Scientist: How does a small protein grip a helical surface where acidic side chains surround a strip of hydrophobic ones? That is the problem this site on the RNA polymerase subunit sigma-70, from an unclassified Candidatus Latescibacteria, poses for a 63-residue minibinder.

The target is: MTISKDDRETFERMVDKYEKPIFNVVFRMVNDYEDAMDITQTTFVKAYENLHRYDPTHKFFSWLYKIAVNESLNHINKRKRSARLNRDFALGQKTPDEYFTQSETAEQIQDGLMALKFDYRVVVILRHFLSFSYREISEILGIPEKTTKSRLYTGRQQLRDVLVRQGYAR

The starting binder is: MSVEELVRIVVDFINEKISSGEISPEEAIKLMKLAYKILKSSDSGDKRKVRRQLWRLLRFLLS

A model of the two together, with the target as the first chain:
């Protein structure tokens, strides 16, 4: 497929601006560096295939983040199916110390996020780690703002409960 | 996503940069040869590594 100069430049700016933020949200969703790299790259390949749909004056981030969230969910569902087949596939541990180490608190929160169901995990990540507004989250997920608010309330409570049970909060 | 989808994107960018005059024909030949070498290595079955190499090449073209 031949790409126009305008579409090429749009894609260049999109990758330059969003690759790191997209990787960060995906990593928090799936908690595996290599899987997050794959999902991030797939996200941008899908964005490239649909560039002609974009108005450069609009917010690219909502559609791009929607792709990233959907690909993260697809990955999680695929991994659940594989885990059932293998039964003992619990080796999703980090590779030893080859990337920037976050604080112990940040790791504790990440563990708590992984305990949440996807629908709650995603709204908590988008709101509290990416600082999106309720309206922006609703646009990304394709859900009403009332649903976003409800899921955030429940998601925050579930995260707090998990962190309390694990001894990290009161 | 497949190795082939990434190669197509890399080739699209090389071709557009030739047409715009941003790279010389000599540079384009070197980049096409590199993309082909990376694609050929996918026959060994390490497709994740190949995708990482192709992504790095694409990031170079975007810089």
């Amino acid at each position: 497929m031949t790409i126009s100069k305008d579409d090429r430049e749009t894609f260049e700016r999109m990758v330059d601006k969003y690759e790191k933020p997209i990787f960060n949200v995906v990593f928090r969703m799936v908690n595996d560096y290599e899987d997050a790299m794959d999902i991030t790259q797939t996200t941008f390949v899908k964005a490239y295939e649909n560039l002609h749909r974009y108005d450069p004056t609009h917010k690219f981030f909502s559609w791009l983040y929607k792709i990233a969230v959907n690909e993260s969910l697809n990955h999680i569902n695929k991994r659940k199916r594989s885990a059932r087949l293998n039964r003992d596939f619990a080796l999703g541990q980090k590779t030893p110390d080859e990337y920037f180490t976050q604080s112990e608190t940040a790791e504790q929160i990440q563990d708590g996020l992984m305990a949440l169901k996807f629908d709650y995990r995603v709204v908590v990540i988008l709101r509290h780690f990416l600082s999106f507004s309720y309206r922006e989250i609703s646009e990304i997920l394709g859900i009403p703002e009332k649903t976003t608010k409800s899921r955030l309330y429940t998601g925050r409570q579930q995260l707090r409960d998990v962190l309390v049970r694990q001894g990290y909060a009161r | 996503m497949s190795v082939e989808e990434l190669v197509r994107i890399v080739v699209d960018f090389i071709n557009e940069k030739i047409s715009s005059g941003e790279i010389s024909p000599e540079e384009a030949i070197k980049l096409m040869k590199l993309a082909y070498k990376i694609l050929k290595s996918s026959d060994s079955g390490d497709k994740r590594k190949v995708r990482r190499q192709l992504w790095r090449l694409l990031r170079f073209l975007l810089s």

Colleague: Every structure and outcome here is computed, with no affinity measurement behind it. Each mutant is compared with the incumbent, the best design so far.

Scientist: Binder Asp12 touches target Ile3 and hydrogen-bonds to Tyr48; binder Leu62 rests on target Glu12 and Val15. Estimate whether serine in place of Asp12, with glutamine in place of Leu62, improves, impairs or maintains binding.

Colleague: It likely impairs it severely, leaving no reliable docking arrangement. Serine may fall short of the tyrosine, and glutamine is a polar partner for valine. Either could be responsible.

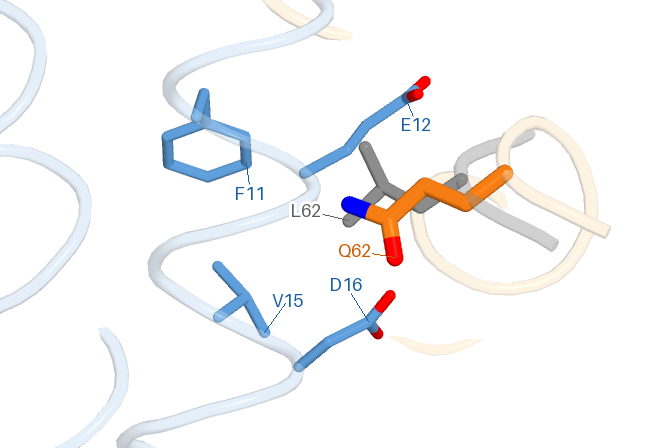
Glutamine in place of Leu62 near target Glu12 and Val15, with the old side chain gray, the new one orange and target residues blue. Here and below, any dashes link polar atoms that lie close in one sampled model; the text goes by what most predictions agree on, which may be fewer bonds.

Scientist: Binder Arg8 grazes target Met1, while Phe13 nestles among target Ile3, Arg8, Phe11, Glu12 and Tyr48. Is the binder improved by serine in place of Arg8 and glutamine in place of Phe13?

Colleague: It appears not; predicted binding worsens greatly, with no dependable pose. Losing the well-enclosed aromatic ring is the likelier cause.

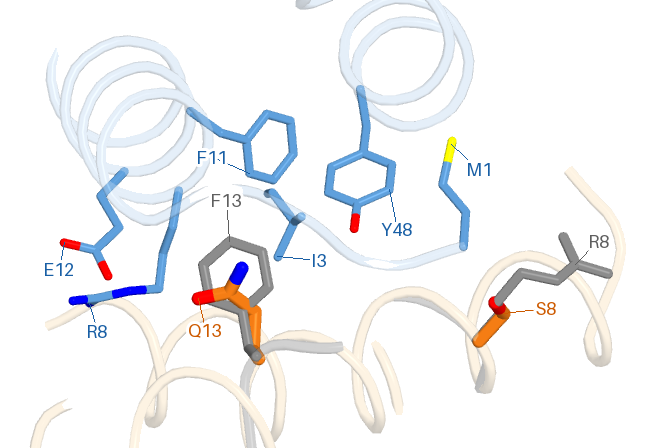
Serine in place of Arg8 and glutamine in place of Phe13, laid onto the incumbent's pose near target Met1, Phe11 and Tyr48.

Scientist: Binder Arg52 forms salt bridges with target Glu34 and Asp38 and contacts Met37 and Gln41. Trp55 covers target Val15, Gln41 and Phe44 and hydrogen-bonds to Glu19. I wonder how tyrosine in place of Arg52 and serine in place of Trp55 affect recognition.

Colleague: Predicted recognition suffers badly, and no convincing complex forms. A positive charge and a broad ring disappear together, so their shares are unclear.

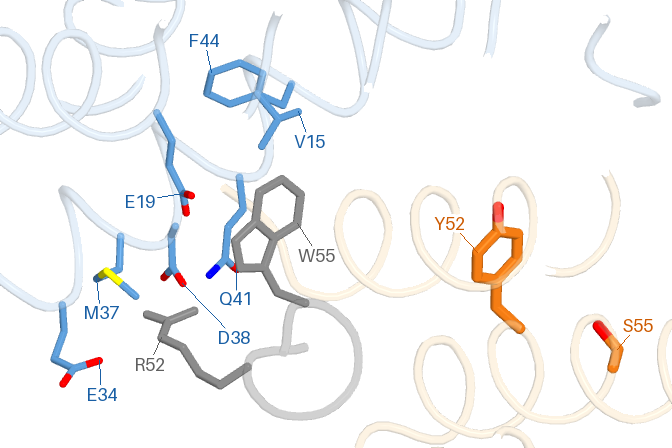
Tyrosine in place of Arg52 and serine in place of Trp55, laid onto the incumbent's pose near target Glu19, Asp38 and Phe44.

Scientist: Binder Lys17 sits near the like-charged target Arg8, and Leu34 has no stable target contact. What do arginine in place of Lys17 and glutamate in place of Leu34 do to the complex?

Colleague: They strengthen it in the model, and both carry forward. Arg17 still neighbors target Arg8, and the new glutamate stays off the interface, so direct contacts don't explain the gain. Elsewhere, binder Glu22 pairs with target Lys5, Arg59 with Asp16, and Leu62 reaches Phe11.

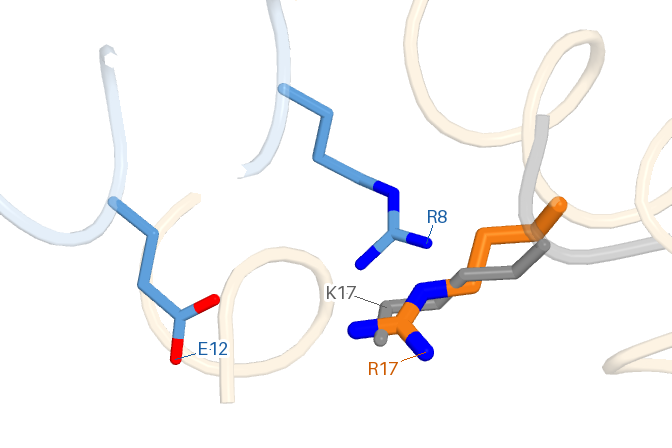
Arginine in place of Lys17 near target Arg8 and Glu12.

Scientist: Take lysine in place of Asp43, which is off the interface, and histidine in place of Arg52, which bridges target Glu34 and Asp38. Is that predicted to strengthen or weaken binding?

Colleague: Predicted to weaken it. Lys43 makes no lasting contact. His52 touches target Met37 and hydrogen-bonds to Asp38, but the salt bridges vanish, probably because histidine is shorter and mostly neutral.

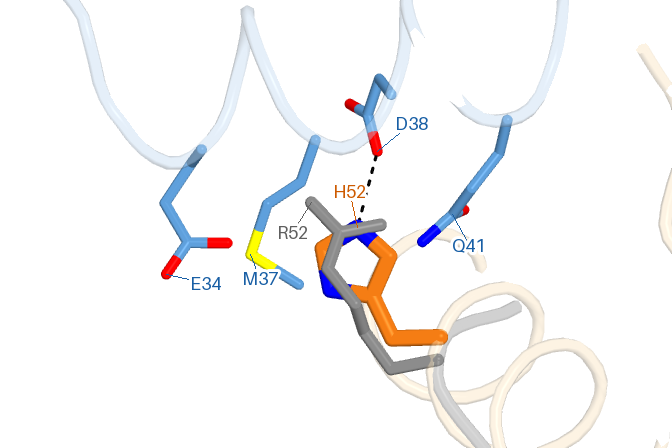
Histidine in place of Arg52 near target Glu34, Met37, Asp38 and Gln41.

Scientist: Binder Ser2 has no steady partner, and Glu5 lies near target Glu49. Estimate the effect of isoleucine in place of Ser2 and arginine in place of Glu5.

Colleague: Binding likely improves, and this becomes the incumbent. Ile2 takes over target Thr42 and Val45 from binder Met1. Arg5 leans on Val45 and pairs with Glu49, turning repulsion into attraction. Binder Arg51 also engages target Asp38 and Thr42. Either mutation could contribute.

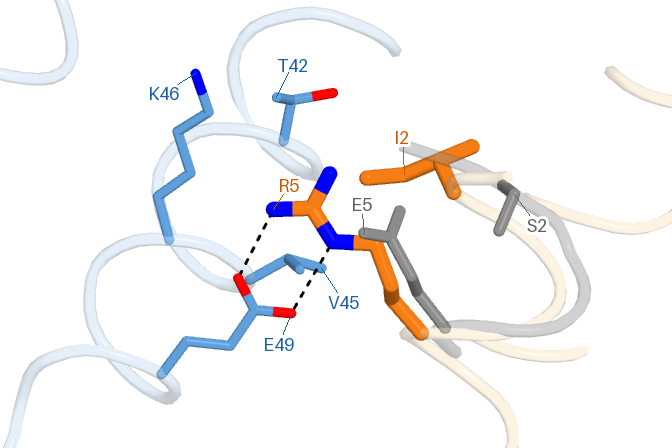
Isoleucine in place of Ser2 and arginine in place of Glu5 near target Thr42, Val45 and Glu49.

Scientist: Binder Arg17 now pairs with target Glu12; Arg48 touches target Glu34 and bridges Asp35 and Asp38. Do lysine in place of Arg17 and glutamate in place of Arg48 improve the binder?

Colleague: It appears not; modelled binding worsens. Both positions lose their salt bridges, and Glu48 faces target Glu34. An acid probably fits poorly in that negative cluster, even though binder Arg51 shifts to pair with Glu34.

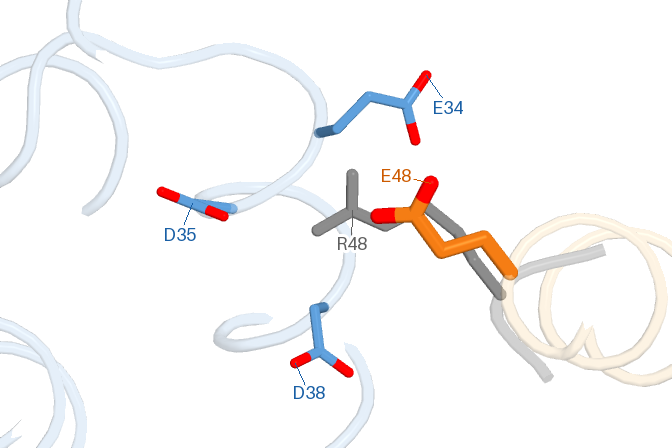
Glutamate in place of Arg48 near target Glu34, Asp35 and Asp38.

Scientist: Help me understand asparagine in place of both Arg5 and Arg48, which pair with target Glu49 and with Asp35 and Asp38, respectively.

Colleague: Predicted recognition suffers greatly. Asn5 keeps target Val45 and Asn48 only brushes Glu34. Binder Arg8 picks up Glu49, but apparently cannot make up for the lost charges.

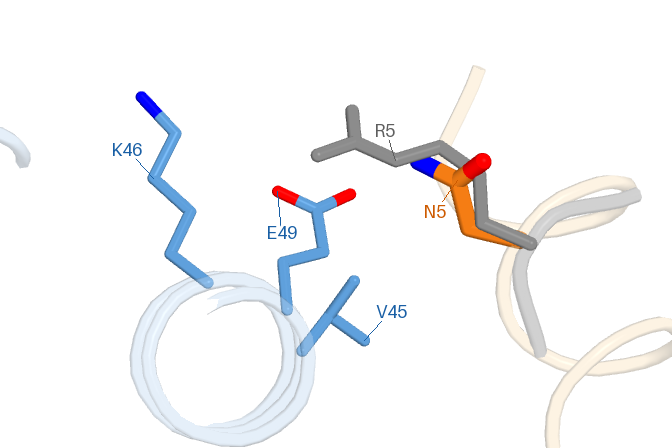
Asparagine in place of Arg5 near target Val45, Lys46 and Glu49.

Scientist: Binder Glu16 lies against target Ile3 and Lys5 and forms a salt bridge with Arg8. What does alanine in place of Glu16 do?

Colleague: It strengthens the modelled complex and joins the incumbent. Ala16 only skims target Ile3 and Arg8, so contacts don't explain this. Perhaps alanine's helix preference, or shedding an acid near an acidic target, outweighs the salt bridge.

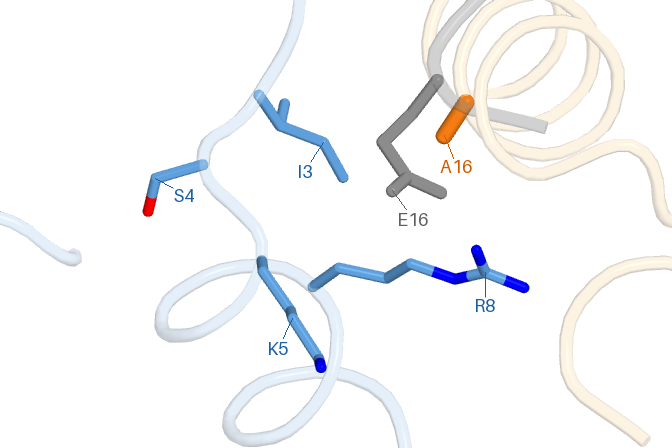
Alanine in place of Glu16 near target Ile3, Lys5 and Arg8.

Scientist: With those arginines still paired to target acids, would asparagine in place of Arg5 and glutamine in place of Arg48 strengthen or weaken binding?

Colleague: They are predicted to weaken it sharply. Asn5 hydrogen-bonds to target Glu49 and Gln48 touches Glu34, yet neutral amides seem poor substitutes for charge. Binder Arg51 and Arg52 lose hydrogen bonds too.

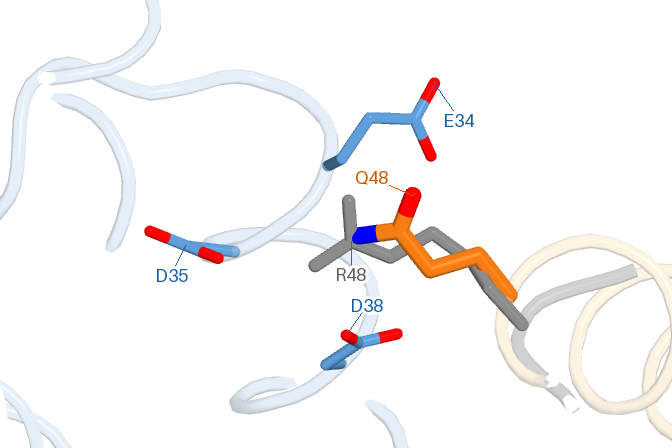
Glutamine in place of Arg48 near target Glu34, Asp35 and Asp38.

Scientist: Binder Arg51 pairs with target Asp38 and hydrogen-bonds to its backbone and to Thr42. Estimate the effect of leucine in place of Arg51.

Colleague: It likely maintains binding, and the incumbent stays. Leu51 settles against target Asp38 and Gln41. Packing may offset the lost polar bonds, or binder Arg48 and Arg52 may already satisfy that acid.

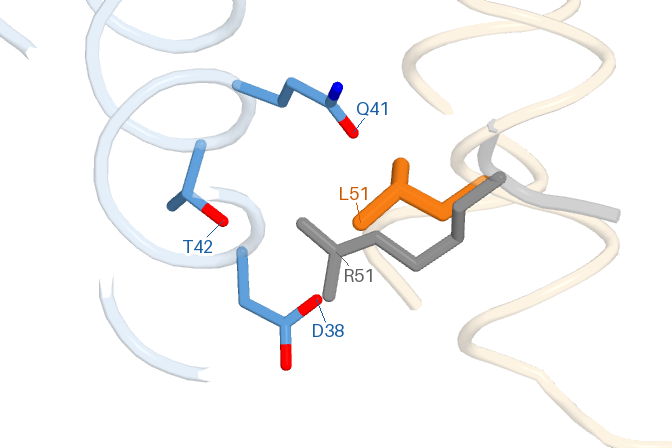
Leucine in place of Arg51 near target Asp38, Gln41 and Thr42.

Scientist: Binder Ile9 rests on target Val45 and Tyr48, and Arg52 bridges Glu34 and Asp38. Is the binder improved by proline in place of Ile9 and methionine in place of Arg52?

Colleague: It appears not; predicted binding is far worse, with no trustworthy pose. Proline probably disrupts the first helix, and methionine cannot form salt bridges.

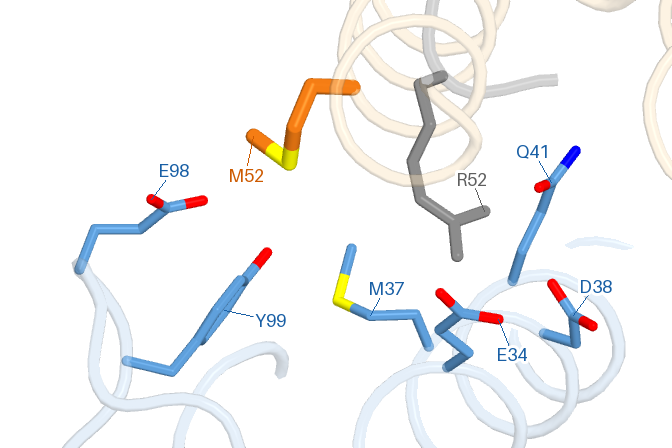
Methionine in place of Arg52 near target Glu34, Met37, Asp38 and Gln41.

Scientist: Binder Leu6 touches target Val45, and Phe13 fills the hollow by Phe11 and Tyr48. I wonder about valine in place of Leu6 and leucine in place of Phe13.

Colleague: Recognition suffers in the prediction. Val6 hardly reaches target Val45, Leu13 retains only Arg8, and binder Trp55 slips off Val15. Being hydrophobic seems insufficient without the right size.

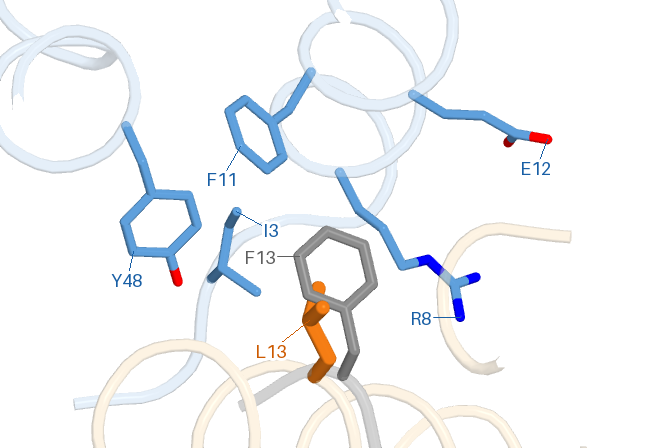
Leucine in place of Phe13 near target Ile3, Arg8, Phe11 and Tyr48.

Scientist: Binder Asp12 hydrogen-bonds to target Tyr48, and Trp55 spans Val15, Glu19, Gln41 and Phe44. What do leucine in place of Asp12 and asparagine in place of Trp55 do?

Colleague: They weaken the predicted complex drastically, and its arrangement becomes uncertain. Leucine cannot accept the hydrogen bond and asparagine cannot cover the ring's footprint; either may matter.

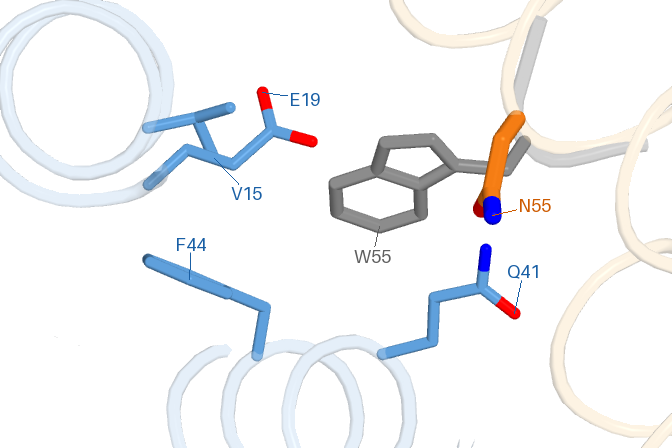
Asparagine in place of Trp55, laid onto the incumbent's pose near target Val15, Glu19, Gln41 and Phe44.

Scientist: Binder Ile9 contacts target Val45 and Tyr48, while Leu58 grazes Phe11. Are valine in place of Ile9 and isoleucine in place of Leu58 predicted to strengthen or weaken binding?

Colleague: Predicted to weaken it greatly. Val9 keeps target Tyr48 but loses Val45, and Ile58 has no steady contact. These small losses hardly explain the drop; the binder's own helix packing may also suffer.

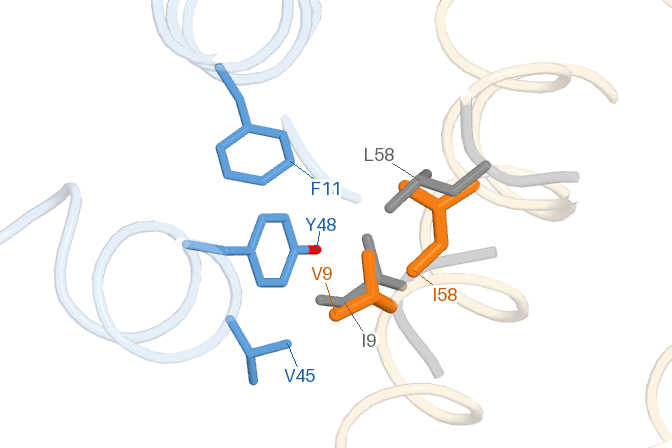
Valine in place of Ile9 and isoleucine in place of Leu58 near target Phe11, Val45 and Tyr48.

Scientist: Estimate the effect of asparagine in place of Asp12, target Tyr48's partner, and arginine in place of Leu61, which brushes target Glu12.

Colleague: They likely impair binding severely. Asn12 trades target Tyr48 for Ile3, Arg61 finds no partner, and binder Arg5 drifts toward the like-charged Lys46. Aspartate may hold the tyrosine better, though it is never changed alone.

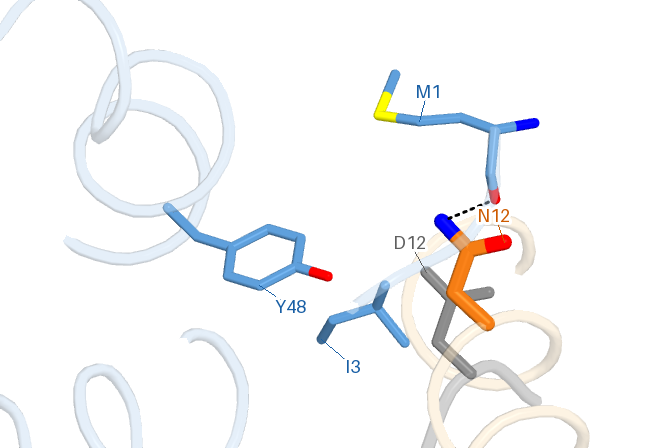
Asparagine in place of Asp12 near target Met1, Ile3 and Tyr48.

Scientist: Binder Arg51 and Arg52 both pair with target Asp38, and Arg52 with Glu34 too. Do glutamate in place of Arg51 and lysine in place of Arg52 improve things?

Colleague: It appears not; computed binding worsens greatly. Glu51 confronts target Asp38, while Lys52 scarcely reaches Glu34 and Gln41. Repulsion probably compounds the lost bonds.

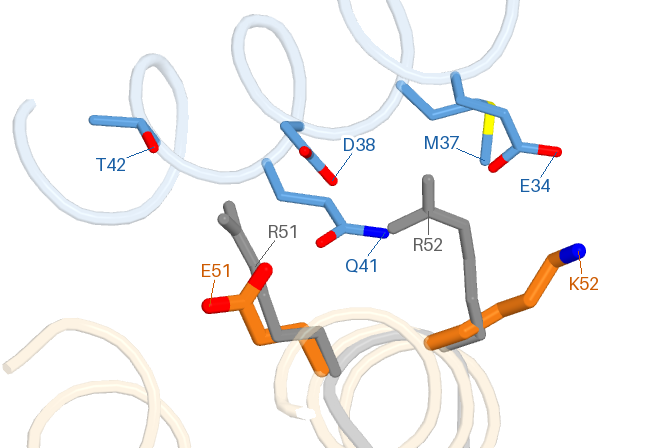
Glutamate in place of Arg51 and lysine in place of Arg52 near target Glu34, Asp38 and Gln41.

Scientist: How is recognition affected by lysine in place of Arg52, at that acidic cluster, with tyrosine in place of Leu62, which touches target Phe11, Glu12 and Val15?

Colleague: It is predicted to suffer badly. Lys52 keeps only its salt bridge to target Glu34, and Tyr62 loses Phe11. Arginine's branched tip probably reaches partners that lysine cannot, though the tyrosine may share the blame.

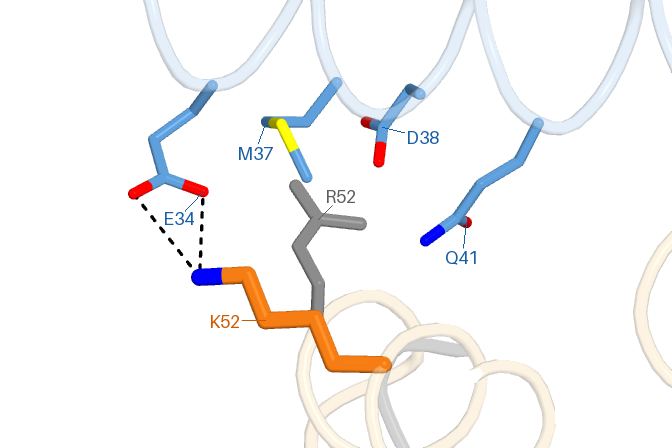
Lysine in place of Arg52 near target Glu34, Met37, Asp38 and Gln41.

Scientist: Which design comes out best?

Colleague: The one carrying Ile2, Arg5, Ala16, Arg17 and Glu34. It is predicted to bind far better than the start, with a confidently modelled interface.

Its sequence is: MIVERLVRIVVDFINARISSGEISPEEAIKLMKEAYKILKSSDSGDKRKVRRQLWRLLRFLLS

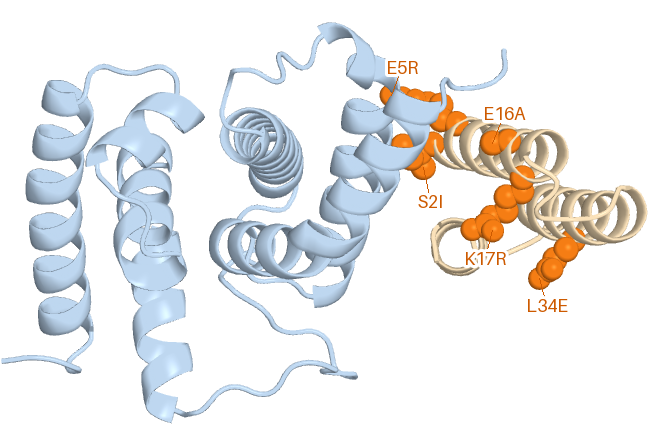
The final complex, with the target pale blue, the binder pale orange and side chains that differ from the start as orange spheres.

Scientist: What does this target want from a binder?

Colleague: The predictions favor full-sized hydrophobic side chains flanked by arginines, though paired mutations blur individual credit. On the binder's first helix, Ile2, Leu6 and Ile9 cover target Val45, Phe13 sits by Phe11 and Tyr48, Asp12 bonds to Tyr48, and Arg5 meets Glu49. On the third, Trp55 and Leu62 cover the patch around target Val15, Arg48 and Arg52 engage Glu34, Asp35 and Asp38, and Arg59, never varied, pairs with Glu19. Binder position 51 tolerates leucine, and position 16 does better with alanine than glutamate.

The predictions argue against acids facing the target's acidic cluster, neutral amides at binder positions 5 and 48, replacing Arg52 even with lysine, proline within the first helix, and smaller or polar substitutes for the central hydrophobic residues.